Scientist: What is the target?

Colleague: An AlpA-family transcriptional regulator from Desulfuromonadales, possibly just one domain of it. The site spans a loop around P19 and S22, helical residues including E28, F29, L59 and E67, and the strand residue R56.

Scientist: We start from a nanobody, with both chains numbered sequentially rather than by an antibody scheme.

Target: MKTQTRDNKNTETPATAEPFVSVKIAAEFLGIPENTCYKLALSRKVPSYKAGKLRRFKLSELAAWMESNRVAAGE

Starting binder: EVQLVESGGGLVQAGESLRLSCAASGSTSSILEWGWYRQPPGKQREGVAAILNSGRIFYAESVKGRFAISKANAKNTVYLQMNSLRPEDTAVYYCKVLTADSSYWGQGTQVTVSS

Predicted complex (target, then binder):
Amino acid sequence: MKTQTRDNKNTETPATAEPFVSVKIAAEFLGIPENTCYKLALSRKVPSYKAGKLRRFKLSELAAWMESNRVAAGE
Amino acid sequence: EVQLVESGGGLVQAGESLRLSCAASGSTSSILEWGWYRQPPGKQREGVAAILNSGRIFYAESVKGRFAISKANAKNTVYLQMNSLRPEDTAVYYCKVLTADSSYWGQGTQVTVSS
């Protein structure tokens, strides 16, 4: 059974650049340990940005990434 | 810094409704995501619902169709409308917000659903 709670065209907010978040906040958003989030970014399995030695993230891109990895509820 | 105050918890019977509120103060313009979490007795804390600044909303599967998150931007307040409550919804409910580099939690509000 497929569960989808929103159509994808209604949420665009133009004009203001979305802030970048730290790996700590990205991990909290995704519900995973911080070191796991960092490893996913290093292996290019989750979208990220390099800012020198730091990794930064955009919450909108993390949300879209989660949706693309969705496994529909079987029961 | 952001401070969060939850309210609206209590004791209700199964099938009834409650509305939780979470009011934010401080650096509220920095908030990127509002979320509701709960910790049932003897279990790990789990996500319930979240709303991003874009308006995108997420729900845990167990509450979809019964709970609704909403945000009153002018009041820096997020709500959780909880309908058709069940005993398994019994938990301490927490508000959490994310900023770019920090997260902040409320102290929690108890919701108890008896049969």

Colleague: Every structure and binding outcome here is computed, not measured.

Scientist: Would L52M/D101Y hurt the binder's grip? In CDR2, L52 rests on target F29, and in CDR3, D101 forms a salt bridge with target R56.

Colleague: Yes, predicted binding is far weaker, with no reliable pose. Tyrosine cannot supply the bridge's negative charge, which may matter, but methionine could share the blame.

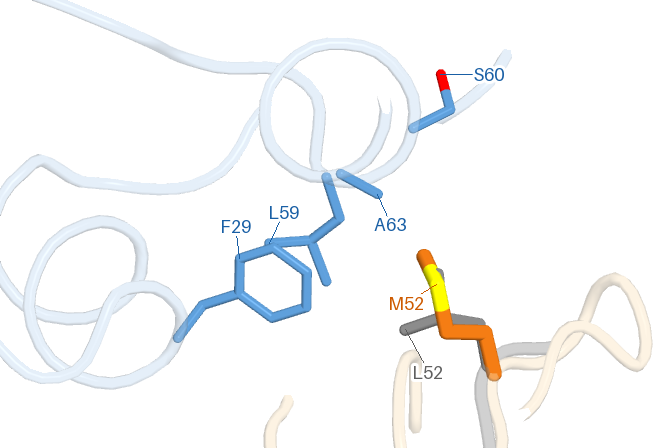
Binder L52M overlaid on the earlier pose near target F29, L59, S60 and A63, with the old side chain gray, the new one orange and target residues blue. Throughout, dashed lines are the polar contacts of just the one model drawn; the text goes by what most predictions agree on, which may be fewer bonds.

Scientist: With S54N/F58R/K96L/T99I, does it hold on differently? F58 lies against target A63, K96 pairs with target E28, T99 grazes target V21 and I25, and S54 has no steady partner.

Colleague: Yes, it is predicted to lose much of its hold, and its placement is uncertain. Removing both an aromatic contact and a charge pair is a plausible cause.

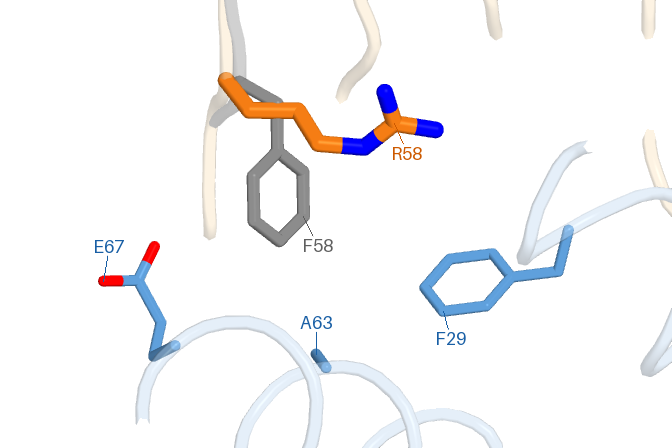
Binder F58R overlaid on the earlier pose near target F29, A63 and E67.

Scientist: How should E33F/R56Y/K96Y rank? E33 in CDR1 touches target F29. The binder's own R56 touches target A63 and bridges to E67, while K96 bridges to E28.

Colleague: Far below the reference, our best design so far, and the prediction gives no dependable pose. The target's glutamates probably miss their positive partners.

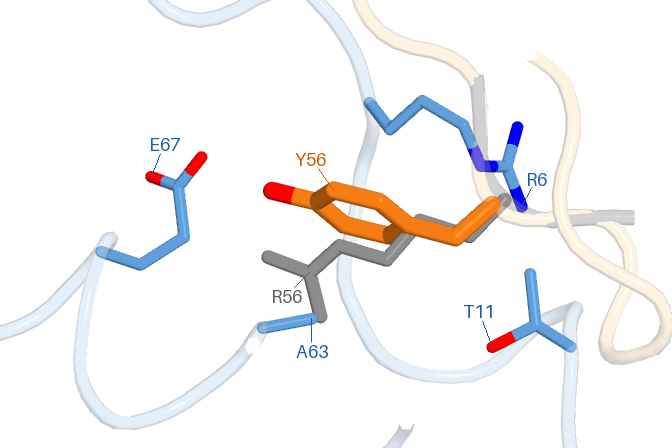
Binder R56Y overlaid on the earlier pose near target A63 and E67.

Scientist: Is L52E/F58W going to bind worse? Those positions cover target F29 and A63.

Colleague: Yes, much worse in the model, with no trustworthy pose. A charge beside F29 may be costly, or tryptophan too bulky.

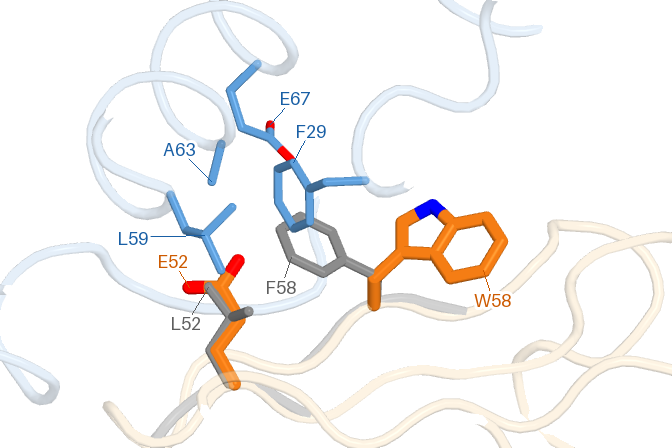
Binder L52E/F58W overlaid on the earlier pose near target F29, L59, A63 and E67.

Scientist: Before I order I57V/S102G, does it hurt binding? I57 has no steady contact, and S102 only brushes target K24 and I25.

Colleague: Yes, predicted binding suffers and the pose becomes uncertain. The contacts don't explain it, though glycine might loosen CDR3.

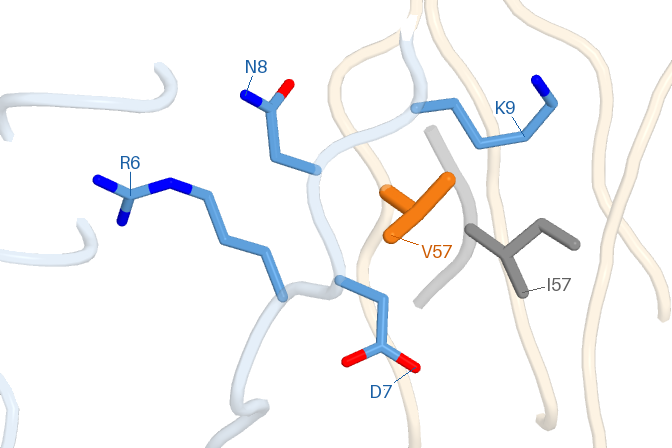
Binder I57V with target R6, D7, N8 and K9.

Scientist: Weaker or stronger with L32G/F58K/K96P? L32 sits against target P19 and L59, F58 against A63, and K96 pairs with E28.

Colleague: Far weaker, the model says, without settling on a pose. Nonpolar packing and a charge pair are probably lost together, and proline may distort the backbone.

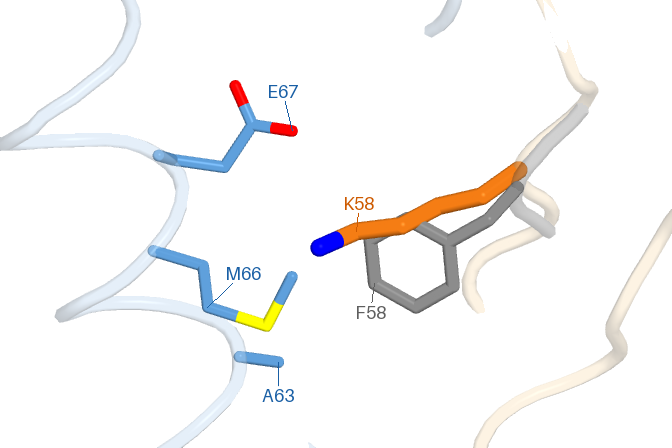
Binder F58K overlaid on the earlier pose near target A63, M66 and E67.

Scientist: Would E33M/G55D/D101E hurt the grip? E33 touches target F29, G55 has no regular partner, and D101 bridges to target R56.

Colleague: No, it is predicted to improve it, and this becomes the reference. M33 still meets F29, E101 keeps the bridge, and D55 makes no steady contact. Methionine likely suits an aromatic neighbor better than glutamate does, though no swap is isolated.

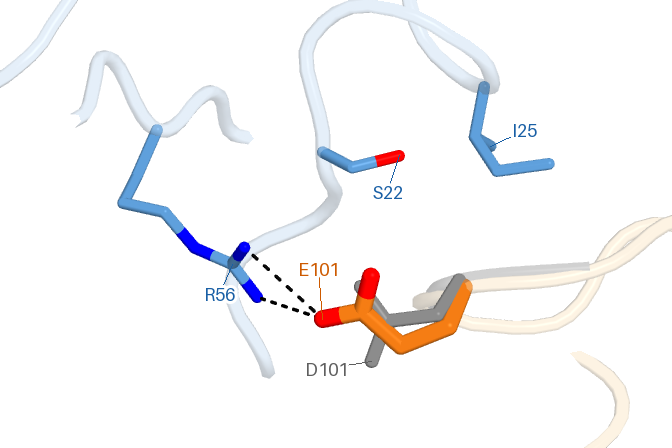
Binder D101E with target S22, I25 and R56.

Scientist: Does K96R/L98I change the hold? K96 pairs with target E28, and L98 nestles against target I25 and F29.

Colleague: Yes, the predicted hold drops sharply, leaving no reliable pose. Charge and hydrophobicity are preserved, so shape may be the issue: arginine has a broader tip, and isoleucine branches nearer the backbone.

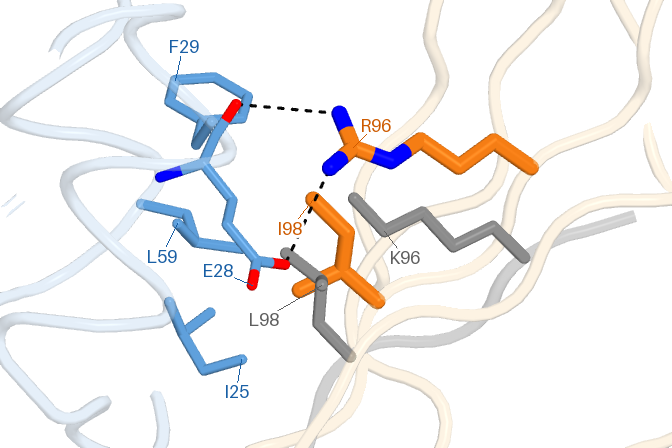
Binder K96R/L98I with target I25, E28, F29 and L59.

Scientist: Where does L32F/F58Y/Y59F/L98I rank? L32 meets target P19 and L59, F58 now meets F29 and A63, and L98 meets I25 and F29. Y59 has no steady partner.

Colleague: Far below the reference in predicted binding, with uncertain placement. L98I is again a suspect, but the larger residues at 32 and 58 could also crowd the interface.

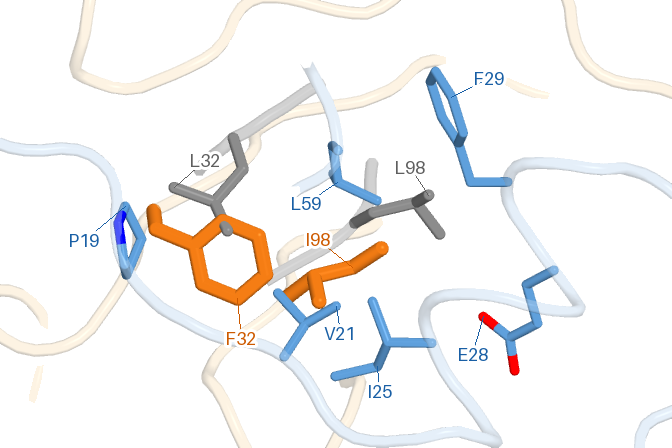
Binder L32F/L98I with target P19, V21, I25, E28, F29 and L59.

Scientist: Is L32A/L52I going to bind worse? L32 contacts target P19 and L59, and L52 contacts F29.

Colleague: No, better by the prediction, so both swaps carry forward. A32 keeps L59 but leaves P19, while I52 reaches L59 and S60 as well as F29. Binder A100 adds a backbone hydrogen bond to target S22. Perhaps the smaller residue lets the loops settle closer.

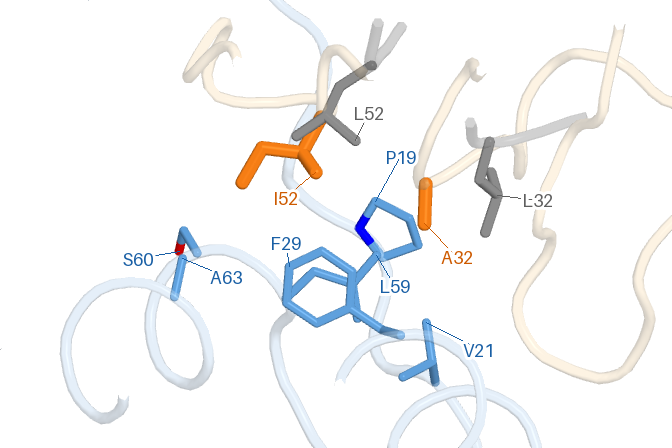
Binder L32A/L52I with target P19, F29, L59 and S60.

Scientist: Before S30V/Y59H/L98W goes on the order sheet, does it hurt? S30 skims target P19, Y59 has no steady contact, and L98 lies against target I25, E28 and F29.

Colleague: Yes, modelled binding suffers. V30 packs against P19, M33 reaches target L59, and W98 hydrogen-bonds to E28. But W98 leaves F29, A32 loses L59, and binder S103 loses its hydrogen bond to E28. The large ring may disrupt a fit that suits leucine.

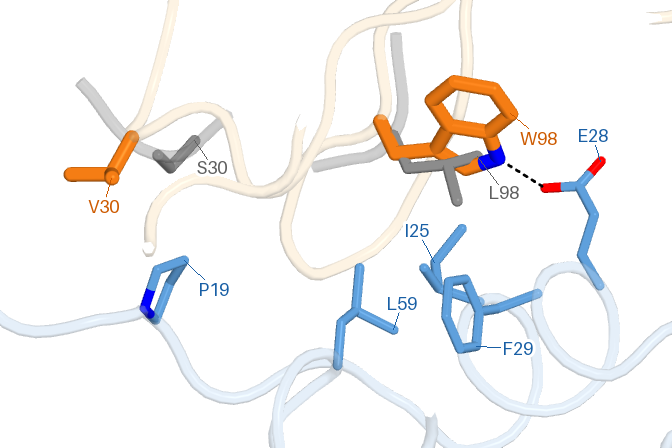
Binder S30V/L98W with target P19, I25, E28 and F29.

Scientist: Weaker or stronger with Y59K/K96R/L98I? Y59 still lacks a partner, K96 bridges to target E28, and L98 covers I25, E28 and F29.

Colleague: Much weaker as computed, with no dependable pose. K96R/L98I has now fared badly in different backgrounds, which implicates the pair without separating them.

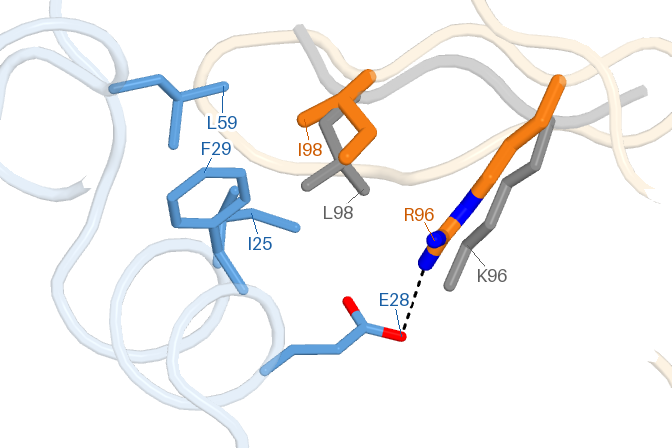
Binder K96R/L98I with target I25, E28, F29 and L59.

Scientist: Would A100T/S103I hurt the grip? A100 hydrogen-bonds through its backbone to target S22, and S103 hydrogen-bonds to target E28.

Colleague: No, predicted binding improves, making this the reference. The pose shifts, and T100 keeps the S22 bonds while touching target P19, F20 and V21. I103 trades the hydrogen bond for packing against E28, and K96 packs there too. Broader surface contact may outweigh the lost bond.

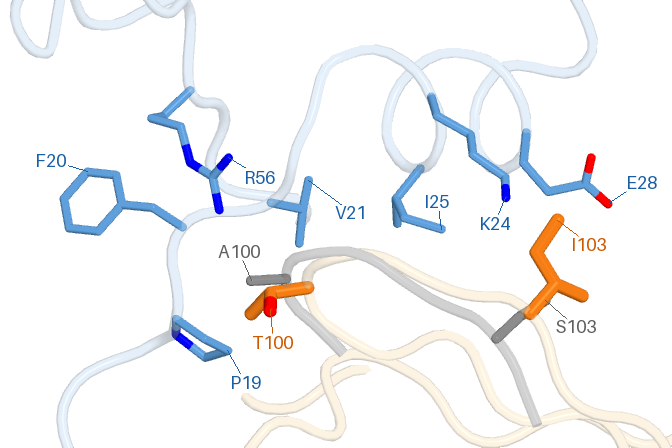
Binder A100T/S103I with target P19, F20, V21 and E28.

Scientist: With I52A/S54G, does it hold differently? I52 spans target F29, L59 and S60, while S54 just brushes E18 and S60.

Colleague: Yes, it is expected to hold far less well. Neither new residue makes steady contact, and binder N53 and F58 lose target P19 and A63, respectively. Alanine is probably too short to anchor CDR2, and glycine may add flexibility.

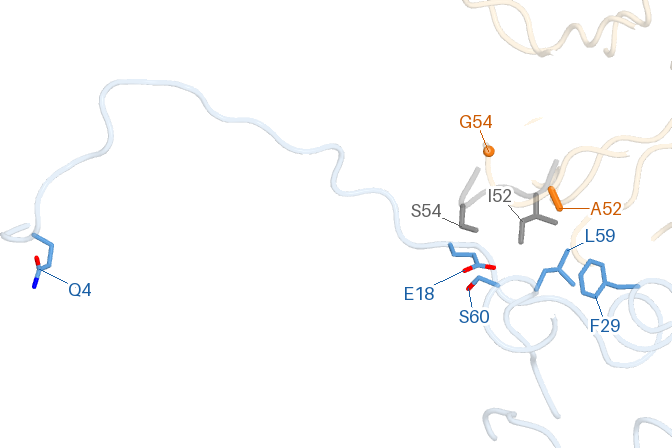
Binder I52A/S54G with target E18, F29, L59 and S60.

Scientist: How should W34Y/N53V/D55G/T99S rank? N53 rests on target P19, T99 grazes V21 and I25, and W34 and D55 have no steady partners.

Colleague: Above the reference in the prediction, so it takes over. V53 packs against target E18 and M33 gains L59. Y34 and the restored G55 make no steady contact, and S99 still only grazes. Meanwhile I52 loses S60, T100 loses V21, and K96 stops packing against E28 but keeps its bridge. These mixed changes don't clearly explain the gain.

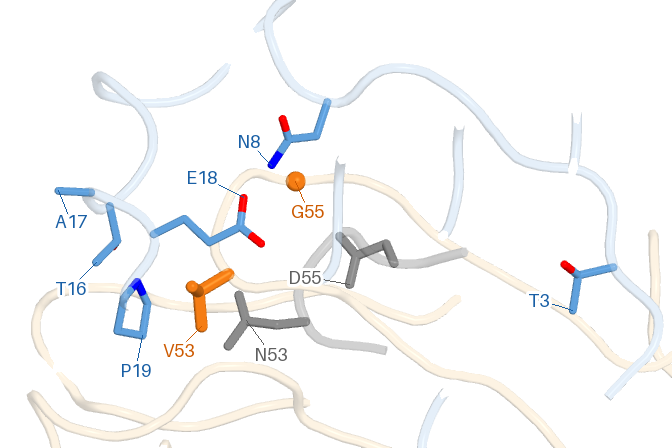
Binder N53V/D55G with target T16, A17, E18 and P19.

Scientist: Is A50I/I52K going to bind worse? A50 has no steady contact, and I52 sits against target F29 and L59.

Colleague: Yes, far worse in the model, with no reliable pose. Like glutamate earlier, lysine at 52 would put a charge on a nonpolar patch, though added bulk at 50 may contribute.

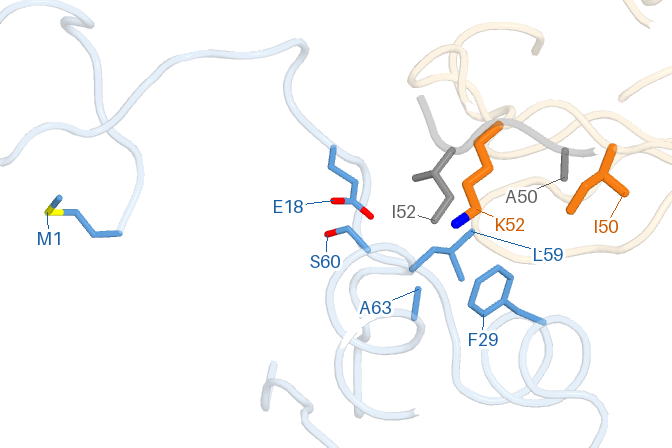
Binder A50I/I52K overlaid on the earlier pose near target F29, L59, S60 and A63.

Scientist: Which design is best overall?

Colleague: The one carrying L32A/E33M/W34Y/L52I/N53V/T99S/A100T/D101E/S103I. It has a confidently modelled interface and is predicted to bind far better than the start.

Final binder: EVQLVESGGGLVQAGESLRLSCAASGSTSSIAMYGWYRQPPGKQREGVAAIIVSGRIFYAESVKGRFAISKANAKNTVYLQMNSLRPEDTAVYYCKVLSTESIYWGQGTQVTVSS

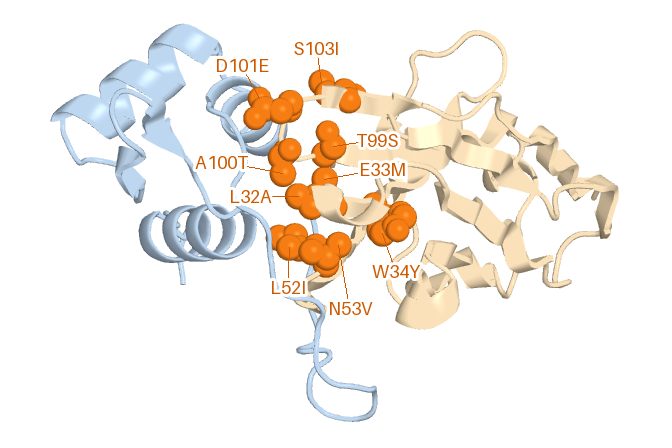
The final complex, with the target pale blue, the binder pale orange and side chains that differ from the start as orange spheres.

Scientist: What does this target want from a binder?

Colleague: The predictions favor nonpolar cover for target I25, F29, L59 and A63, supplied by binder A32, M33, I52, F58 and L98. Around that, they favor complementary charges: binder K96 to target E28, binder R56 to target E67, and an acid at binder 101 to target R56. Binder T100 holds target S22 through backbone hydrogen bonds and touches P19, I103 lies against E28, and V53 and S54 meet E18.

They argue against a charged or tiny residue at binder 52, replacing F58 or L98, and disturbing the salt bridges, especially at K96. Since swaps always come in groups, each single-position preference remains an inference.